# Design review: a nanobody against immunity protein Imm1

The target is the immunity protein Imm1 from Blastococcus haudaquaticus, possibly a single domain of it. The site lies mainly on strands and neighbouring loops, where hydrophobic side chains mix with charged ones. The binder is a 112-residue nanobody, numbered sequentially rather than by an antibody scheme.

Target sequence: MKASDSVRRSLDSYFARHDLDAAIEVLSAAEEDGNLELKISNRAAGSASVTVLVAPFEDDRYGIYIFIGEDQSPIEIEGPLNIGRAECRPALEDLADVMDSVLAGEVYEEFDEDGDFVACGIWDPERSDDESDGVRRRMFKAWT

Starting binder: EVQLVESGGGLVQAGGSLRLSCVASGITIEYRYMAWYRQPPGNERDWVATIIGDYPRYADSVKGRFTVSRDNAKNTLYLQMNSLEPEDTATYYCWDHENNIWGQGTLVTVSS

The two are predicted to dock like this:
Amino acid sequence: MKASDSVRRSLDSYFARHDLDAAIEVLSAAEEDGNLELKISNRAAGSASVTVLVAPFEDDRYGIYIFIGEDQSPIEIEGPLNIGRAECRPALEDLADVMDSVLAGEVYEEFDEDGDFVACGIWDPERSDDESDGVRRRMFKAWT
Amino acid sequence: EVQLVESGGGLVQAGGSLRLSCVASGITIEYRYMAWYRQPPGNERDWVATIIGDYPRYADSVKGRFTVSRDNAKNTLYLQMNSLEPEDTATYYCWDHENNIWGQGTLVTVSS
Repeated sequence: MKASDSVRRSLDSYFARHDLDAAIEVLSAAEEDGNLELKISNRAAGSASVTVLVAPFEDDRYGIYIFIGEDQSPIEIEGPLNIGRAECRPALEDLADVMDSVLAGEVYEEFDEDGDFVACGIWDPERSDDESDGVRRRMFKAWT
Repeated sequence: EVQLVESGGGLVQAGGSLRLSCVASGITIEYRYMAWYRQPPGNERDWVATIIGDYPRYADSVKGRFTVSRDNAKNTLYLQMNSLEPEDTATYYCWDHENNIWGQGTLVTVSS
């Protein structure tokens, strides 16, 4: 089974489990021979879109990445490995954890002192919030 | 210490081509998320292109004209820029996502 097939199946199952399969909008999709780039949004105004990327590396290795909103700096779910079905399982669980944060609206946009966009991130209220040098954060809305 | 050094910028007429290079040291660029950004005079730094493994992504404004690639043996990231327009005038920066390290930039000036 291709890494892209495993990721696509996991996302389909995820959205079905959350009763979201009719509420999502696929904004773009590209898939060829094990690669996948899938951009998905929800209808809720102010919610984050996500892009899931399965990227090829040399020697039949693949990486799994997720982009939140328009941030071009992805969260690395899995670095490059020789992907068999068993090797993808922990990464698919980590992907689901990121999706839980997106669905709950526990993701944000970050801006610098000049108001310029810096990055998106996953909000963790249990961690110190002294990690940033004057940056401002704006929370996305939950998916509905 | 991680360093990125861009080169290949210069003055070119509209419709022309340039190839930018980014030589990395202190990291191996194979397997890395690397990108090109540009900063037009007096403006914000804008995303141009990204390469993750062998998967390139491009800003809409450069699709079909620019190509990002890498040479793992030379530890070098490239940006091939074709059909250049005056709007492409900017300082171009190489970026390593993992360490959040930028090069010093290389200036590209496209004359009409």

All structures and binding effects here are model predictions, and experiments might show otherwise. Each step makes replacements in the baseline, the best design up to that point.

## 1. E98Y

Binder Glu98, in CDR3, has no steady target contact. Incorporating E98Y is predicted to reduce affinity. The variant has no reliable pose, so contacts cannot explain the loss, and the starting design remains the baseline.

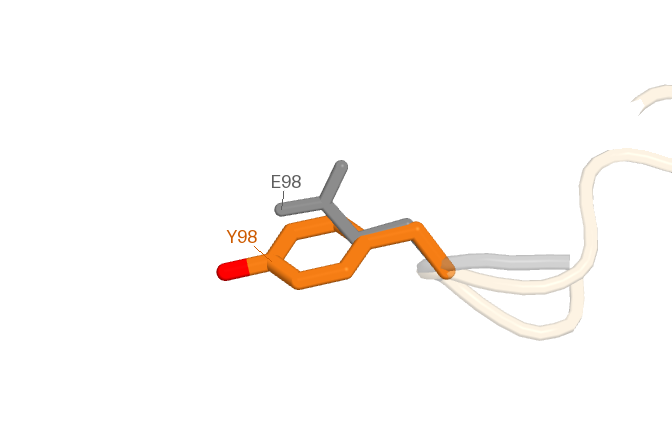
E98Y laid onto the earlier pose, with the old side chain gray and the new one orange; target residues, blue in these close-ups, are too distant to appear. The close-ups each come from a single predicted structure, whose polar contacts are dashed; the description keeps to bonds found in a majority of the models.

## 2. Y33A

Binder Tyr33, in CDR1, rests against target Phe67 and Pro74 and hydrogen-bonds to the backbone of Gln72. The binder with Y33A roughly matches the baseline in predicted affinity. Alanine retains only the Pro74 contact, suggesting that the ring and hydroxyl add little net benefit here. The baseline stays.

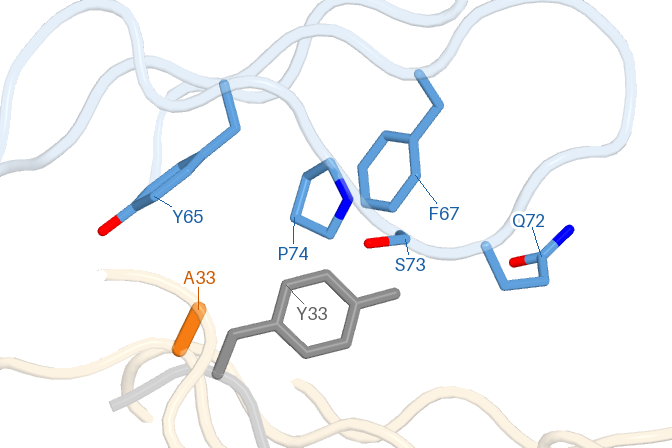
Y33A with target Tyr65, Phe67, Gln72 and Pro74.

## 3. Y33F+D54L

This step pairs Tyr33 with CDR2 Asp54, which has no lasting target contact. With Y33F+D54L, binding is expected to increase relative to the baseline.

Phe33 lies against target Tyr65 and Pro74. Leu54 meets Pro56 and Phe57 and forms a backbone-to-backbone hydrogen bond with Pro56. Covering this hydrophobic patch plausibly helps, though the step cannot separate the replacements. Both carry forward.

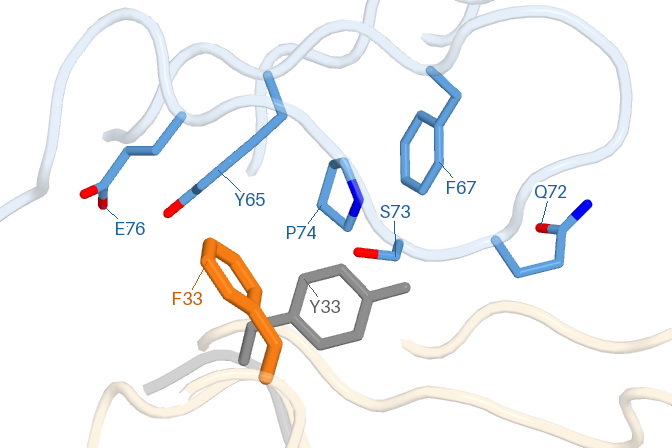
Y33F with target Tyr65, Phe67, Gln72 and Pro74.

## 4. Y55L

Binder Tyr55, in CDR2, touches target Asn35, Glu37, Leu53, Ala55 and Pro56, and hydrogen-bonds to Glu37. The Y55L binder is a weaker predicted hit than the baseline and is dropped.

Leucine reaches only Leu53 and Ala55. Losing the ring's breadth and the Glu37 bond probably outweighs the new contacts from binder Tyr31 to target Glu58 and binder Arg57 to target Leu53.

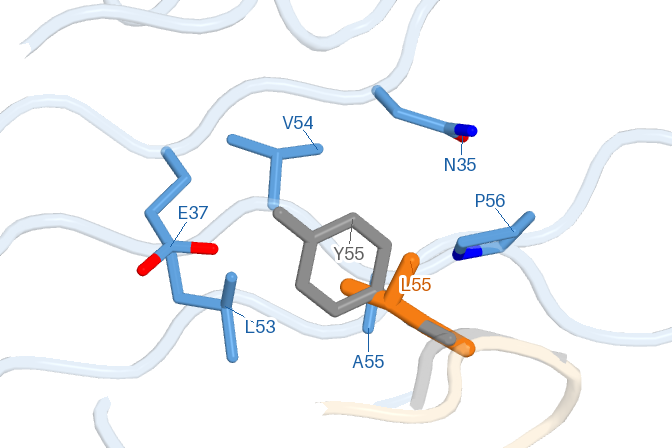
Y55L with target Asn35, Glu37, Leu53, Ala55 and Pro56.

## 5. Y31I+G53T

CDR1 Tyr31 leans on target Phe57, while CDR2 Gly53 only grazes Pro56 and Phe57. The predicted outcome for Y31I+G53T is a loss of affinity, and neither is kept. No dependable pose emerges. Removing the ring or crowding the glycine position with a branched side chain could be responsible.

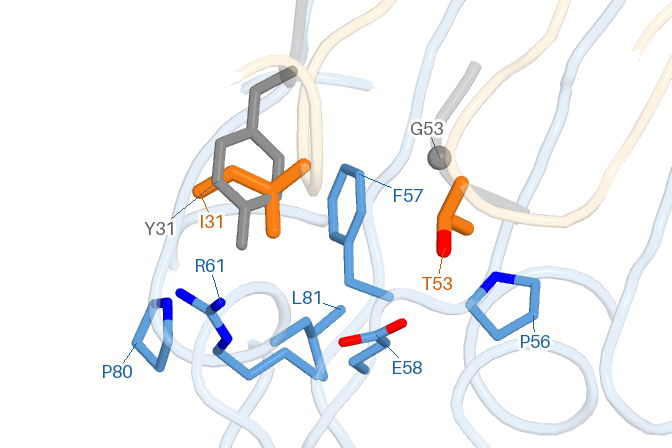
Y31I+G53T with target Pro56, Phe57, Arg61, Pro80 and Leu81.

## 6. R32E

Binder Arg32, in CDR1, makes no consistent contact with the target. The takeaway for R32E is that predicted binding improves, making this the new baseline.

Glu32 makes no steady contact either, although neighbouring Tyr31 gains packing against target Arg61. Removing a positive charge in that region may help, but direct contacts do not explain the gain.

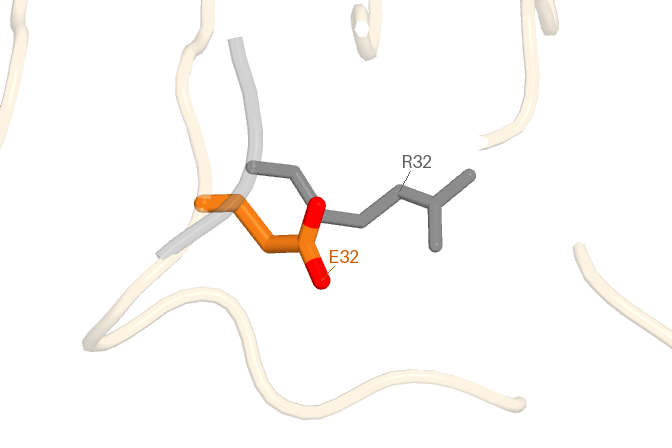
R32E, with no target residue near enough to draw.

## 7. Y55F+P56L

Tyr55 contacts target Asn35, Glu37, Leu53 and Ala55 and donates a hydrogen bond to Glu37; binder Pro56 has no steady partner. Incorporating Y55F+P56L is predicted to lower affinity, so the baseline stands.

Phe55 still touches Glu37, Leu53 and Ala55 but cannot make the bond, and Leu56 finds no partner. Binder Arg57 loses target Phe67, and binder Glu30 nears the like-charged target Asp59. The missing hydroxyl is a likely cost, though changing the proline may also matter.

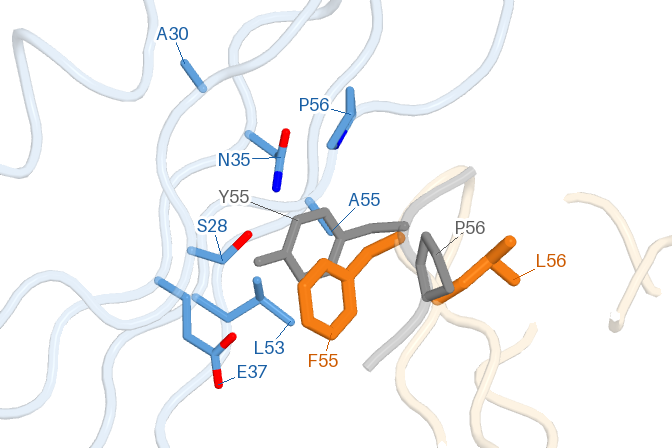
Y55F+P56L with target Asn35, Glu37, Leu53 and Ala55.

## 8. R57K

CDR2 Arg57 forms a salt bridge with target Glu37, lies against Phe67 and hydrogen-bonds to Gln72. The binder with R57K is modelled as about equal to the baseline. Lysine preserves the salt bridge and Phe67 contact, so the lost Gln72 bond seems dispensable. Arg57 stays in the baseline.

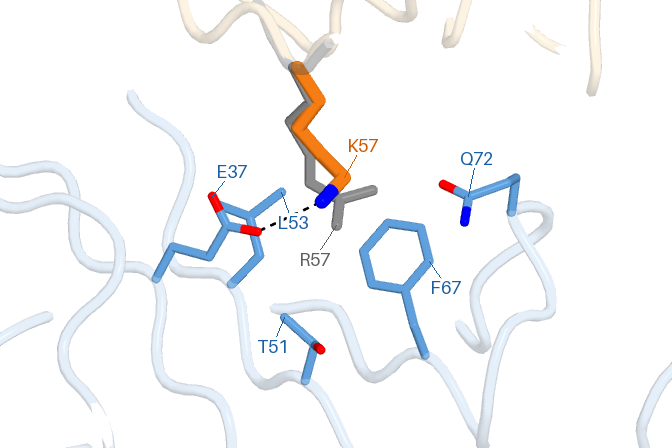
R57K with target Glu37, Phe67 and Gln72.

## 9. I52F+L54F

CDR2 Ile52 nestles among target Leu53, Ala55, Phe57 and Tyr65. Binder Leu54 covers Pro56, Phe57 and Glu58, with its backbone bonded to Pro56. With I52F+L54F, binding is expected to fall far below the baseline, and the pair is discarded. There is no credible pose; one or both rings may be too bulky for this patch.

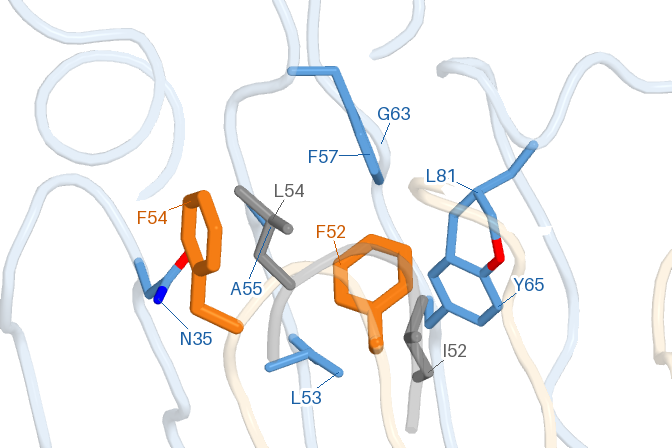
I52F+L54F with target Leu53, Ala55, Phe57 and Tyr65.

## 10. E30F+I52L

CDR1 Glu30 just brushes target Phe57 and Glu58, while Ile52 occupies its hydrophobic patch. The E30F+I52L binder is a weaker predicted hit than the baseline and is set aside.

Phe30 contacts Glu58, Leu52 keeps isoleucine's partners, and binder His97 gains packing on target Pro74. However, binder Leu54 loses its packing on Pro56, and Tyr55 loses Ala55. CDR2 may sit less snugly, though either replacement could be the cause.

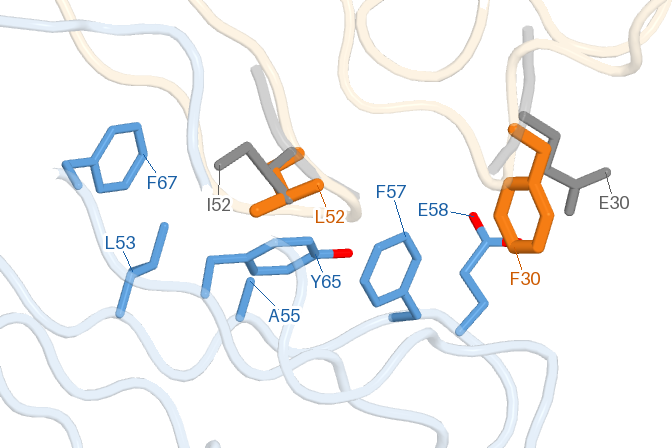
E30F+I52L with target Leu53, Ala55, Phe57, Glu58 and Tyr65.

## 11. L54D

Leu54 lies across target Pro56, Phe57 and Glu58 and holds the backbone bond to Pro56. For L54D, the predicted outcome is a loss of affinity, so leucine stays.

Aspartate scarcely reaches Pro56 and the backbone bond disappears. Binder Asn72 gains a hydrogen bond to target Glu58, while His97 loses packing on Ser73. This isolated reversal supports a role for leucine in step 3: a carboxylate probably suits neither the hydrophobic surface nor nearby Glu58.

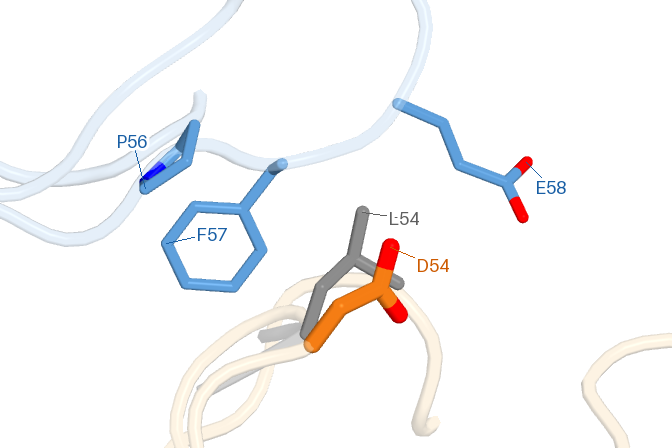
L54D with target Pro56, Phe57 and Glu58.

## 12. Y31V+G53A

Tyr31 now spans target Phe57, Arg61, Pro80 and Leu81, and Gly53 skims Pro56 and Phe57. The takeaway for Y31V+G53A is that predicted binding deteriorates sharply, leaving the baseline unchanged.

Val31 reaches only Pro80, Ala53 presses against Phe57, and binder Tyr55 loses target Ala55. As in step 5, both shrinking position 31 and enlarging position 53 remain suspects.

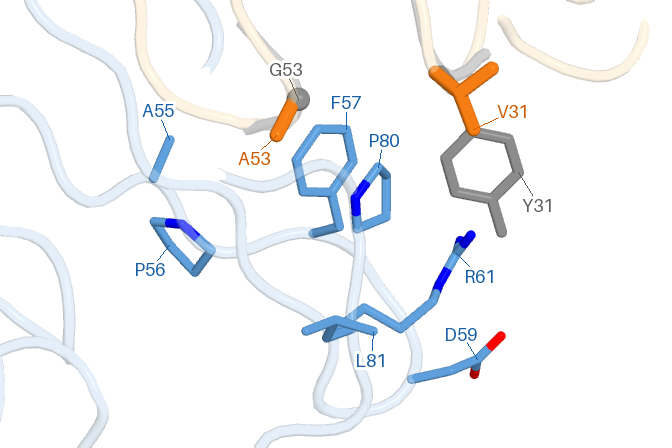
Y31V+G53A with target Pro56, Phe57, Arg61, Pro80 and Leu81.

## 13. R57Y

Arg57 pairs with target Glu37 and also contacts Phe67 and Gln72. Incorporating R57Y is predicted to reduce affinity greatly, and it is not kept. The model finds no convincing pose. Since lysine is tolerated, the position probably needs a flexible, positively charged side chain facing Glu37.

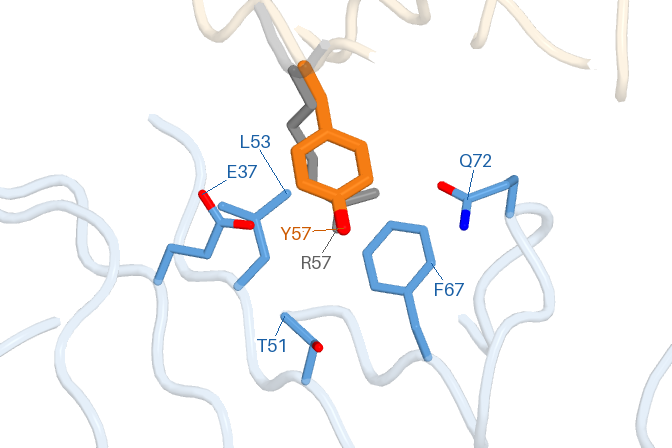
R57Y with target Glu37, Phe67 and Gln72.

## 14. H97F+E98Y

CDR3 His97 touches target Ser73 and hydrogen-bonds to it and to the Pro74 backbone; Glu98 has no steady contact. The binder with H97F+E98Y is predicted to outbind the baseline and replaces it.

Phe97 rests on target Pro74 and Glu76, while Tyr98 contacts Glu76 and hydrogen-bonds to Tyr65 and Glu76. Binder Glu32 gains Phe57 and a salt bridge with Arg61. Binder Phe33 shifts from Phe67 to Tyr65, Tyr31 loses Arg61, and Ile52 loses Leu53.

E98Y alone is unfavorable in step 1, so its value may depend on Phe97 or the intervening replacements. Phe97 might also supply the gain itself.

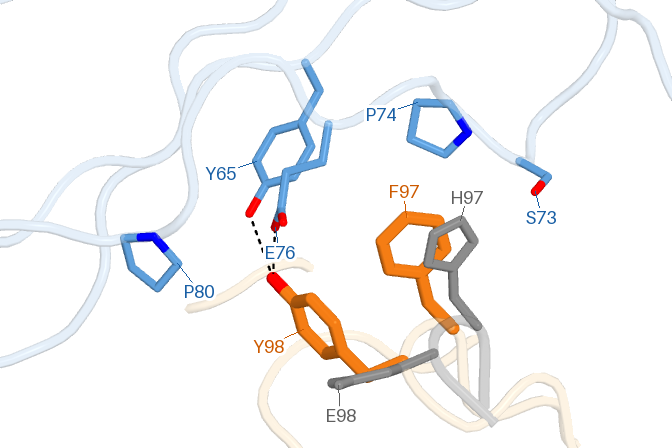
H97F+E98Y with target Tyr65, Ser73, Pro74 and Glu76.

## 15. Y55N+R57K

Binder Tyr55 and Arg57 both engage target Glu37, with Tyr55 also covering Asn35, Leu53 and Pro56, and Arg57 reaching Phe67 and Gln72. With Y55N+R57K, binding is expected to drop far below the baseline, which stays.

No reliable pose results. Given step 8, suspicion falls on asparagine, which is probably too short to stand in for tyrosine.

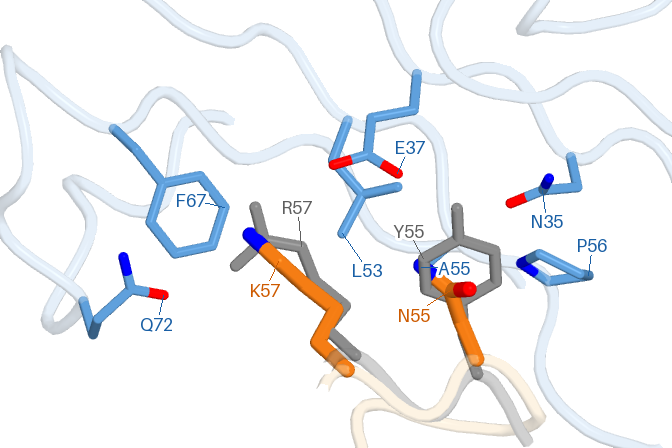
Y55N+R57K with target Asn35, Glu37, Leu53, Phe67 and Gln72.

## 16. Y55F

Tyr55 has the same contacts here, including its hydrogen bond to target Glu37. The Y55F binder is a far weaker predicted hit than the baseline and is dropped. Its pose is uncertain, but only the hydroxyl has been removed, which points to the Glu37 bond as an anchor.

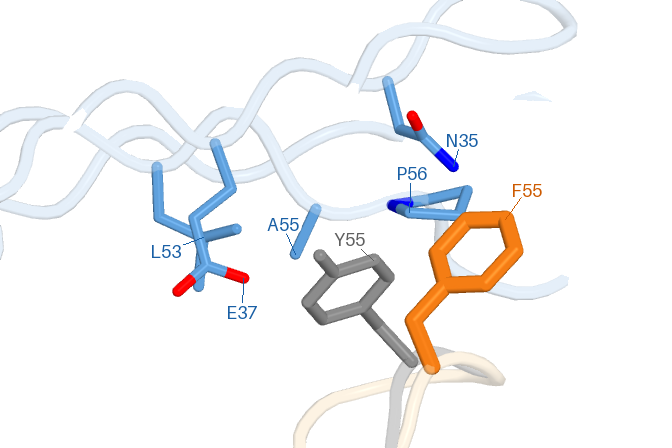
Y55F laid onto the earlier pose, with target Asn35, Glu37, Leu53, Ala55 and Pro56.

## 17. E32M+R57K

Binder Glu32 touches target Phe57 and forms a salt bridge with Arg61; Arg57 engages Glu37, Phe67 and Gln72. The predicted outcome for E32M+R57K is a gain of affinity, and both carry forward.

Met32 only grazes Phe57, but binder Tyr31 now packs against and hydrogen-bonds to Arg61. Lys57 keeps Glu37 and Phe67, while binder Glu30 approaches target Asp59. Methionine may free Arg61 for Tyr31. R57K alone is neutral on an earlier baseline, which hints at E32M as the source without isolating it.

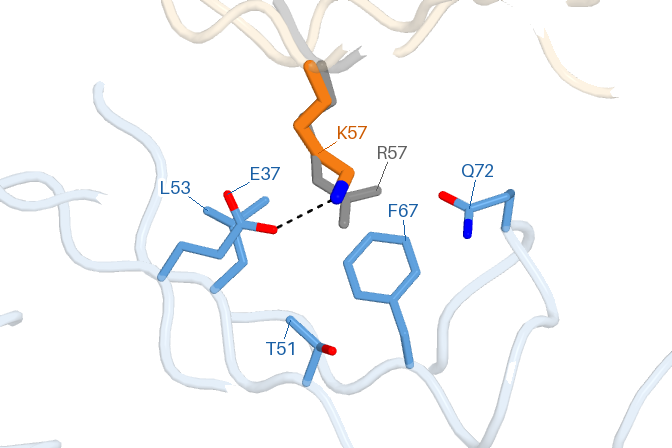
R57K with target Glu37, Phe67 and Gln72.

## 18. Y55R+Y98R

Binder Tyr55 contacts target Ser28, Asn35, Glu37 and Leu53 and bonds to Glu37. Binder Tyr98 lies against Glu76 and bonds to it and Tyr65. The takeaway for Y55R+Y98R is that predicted binding deteriorates greatly, so neither is kept.

No trustworthy pose remains. Opposite charge near these glutamates apparently cannot replace tyrosine's shape and hydroxyl at one or both positions.

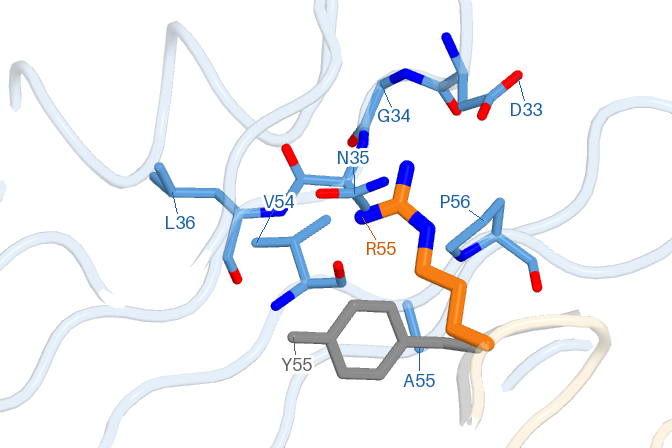
Y55R laid onto the earlier pose, with target Asn35, Ala55 and Pro56.

## The resulting design

The best design comes from step 17 and carries R32M+Y33F+D54L+R57K+H97F+E98Y relative to the start. Its predicted binding is far better, and its interface is modelled with confidence.

Final binder: EVQLVESGGGLVQAGGSLRLSCVASGITIEYMFMAWYRQPPGNERDWVATIIGLYPKYADSVKGRFTVSRDNAKNTLYLQMNSLEPEDTATYYCWDFYNNIWGQGTLVTVSS

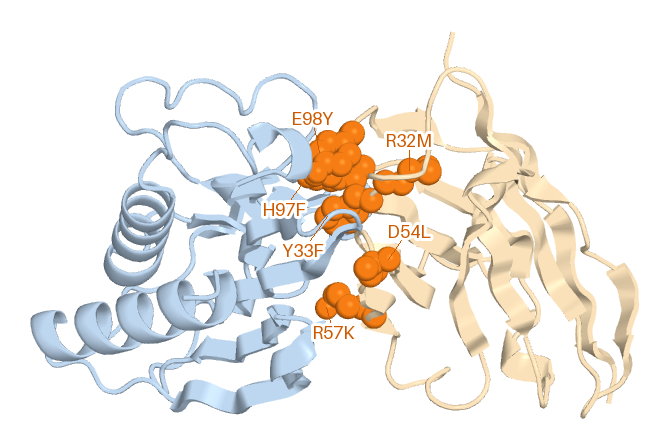
The final complex, with the target pale blue, the binder pale orange and side chains that differ from the start as orange spheres.

## What the predictions favor

The clearest preferences lie in CDR2, around target Glu37. The predictions favor tyrosine at binder position 55, providing both a ring and a hydroxyl, and lysine or arginine at 57 for the salt bridge. Beside them, target Ala55, Pro56, Phe57 and Tyr65 suit the aliphatic Ile52 and Leu54.

In CDR1, the favored design keeps Tyr31 across target Phe57, Arg61, Pro80 and Leu81, together with Gly53 in CDR2, though these are only tested jointly. Position 33 is tolerant, and position 32 seems to act largely indirectly. In CDR3, Phe97 and Tyr98 are favored as a pair against target Pro74, Glu76 and Tyr65.

The predictions argue against replacing Tyr55, even with phenylalanine, and against tyrosine at 57, aspartate at 54, or phenylalanines at both 52 and 54. Binder Glu30 and Glu44 still lie near the like-charged target Asp59 and Asp116, and whether relieving that would help remains open.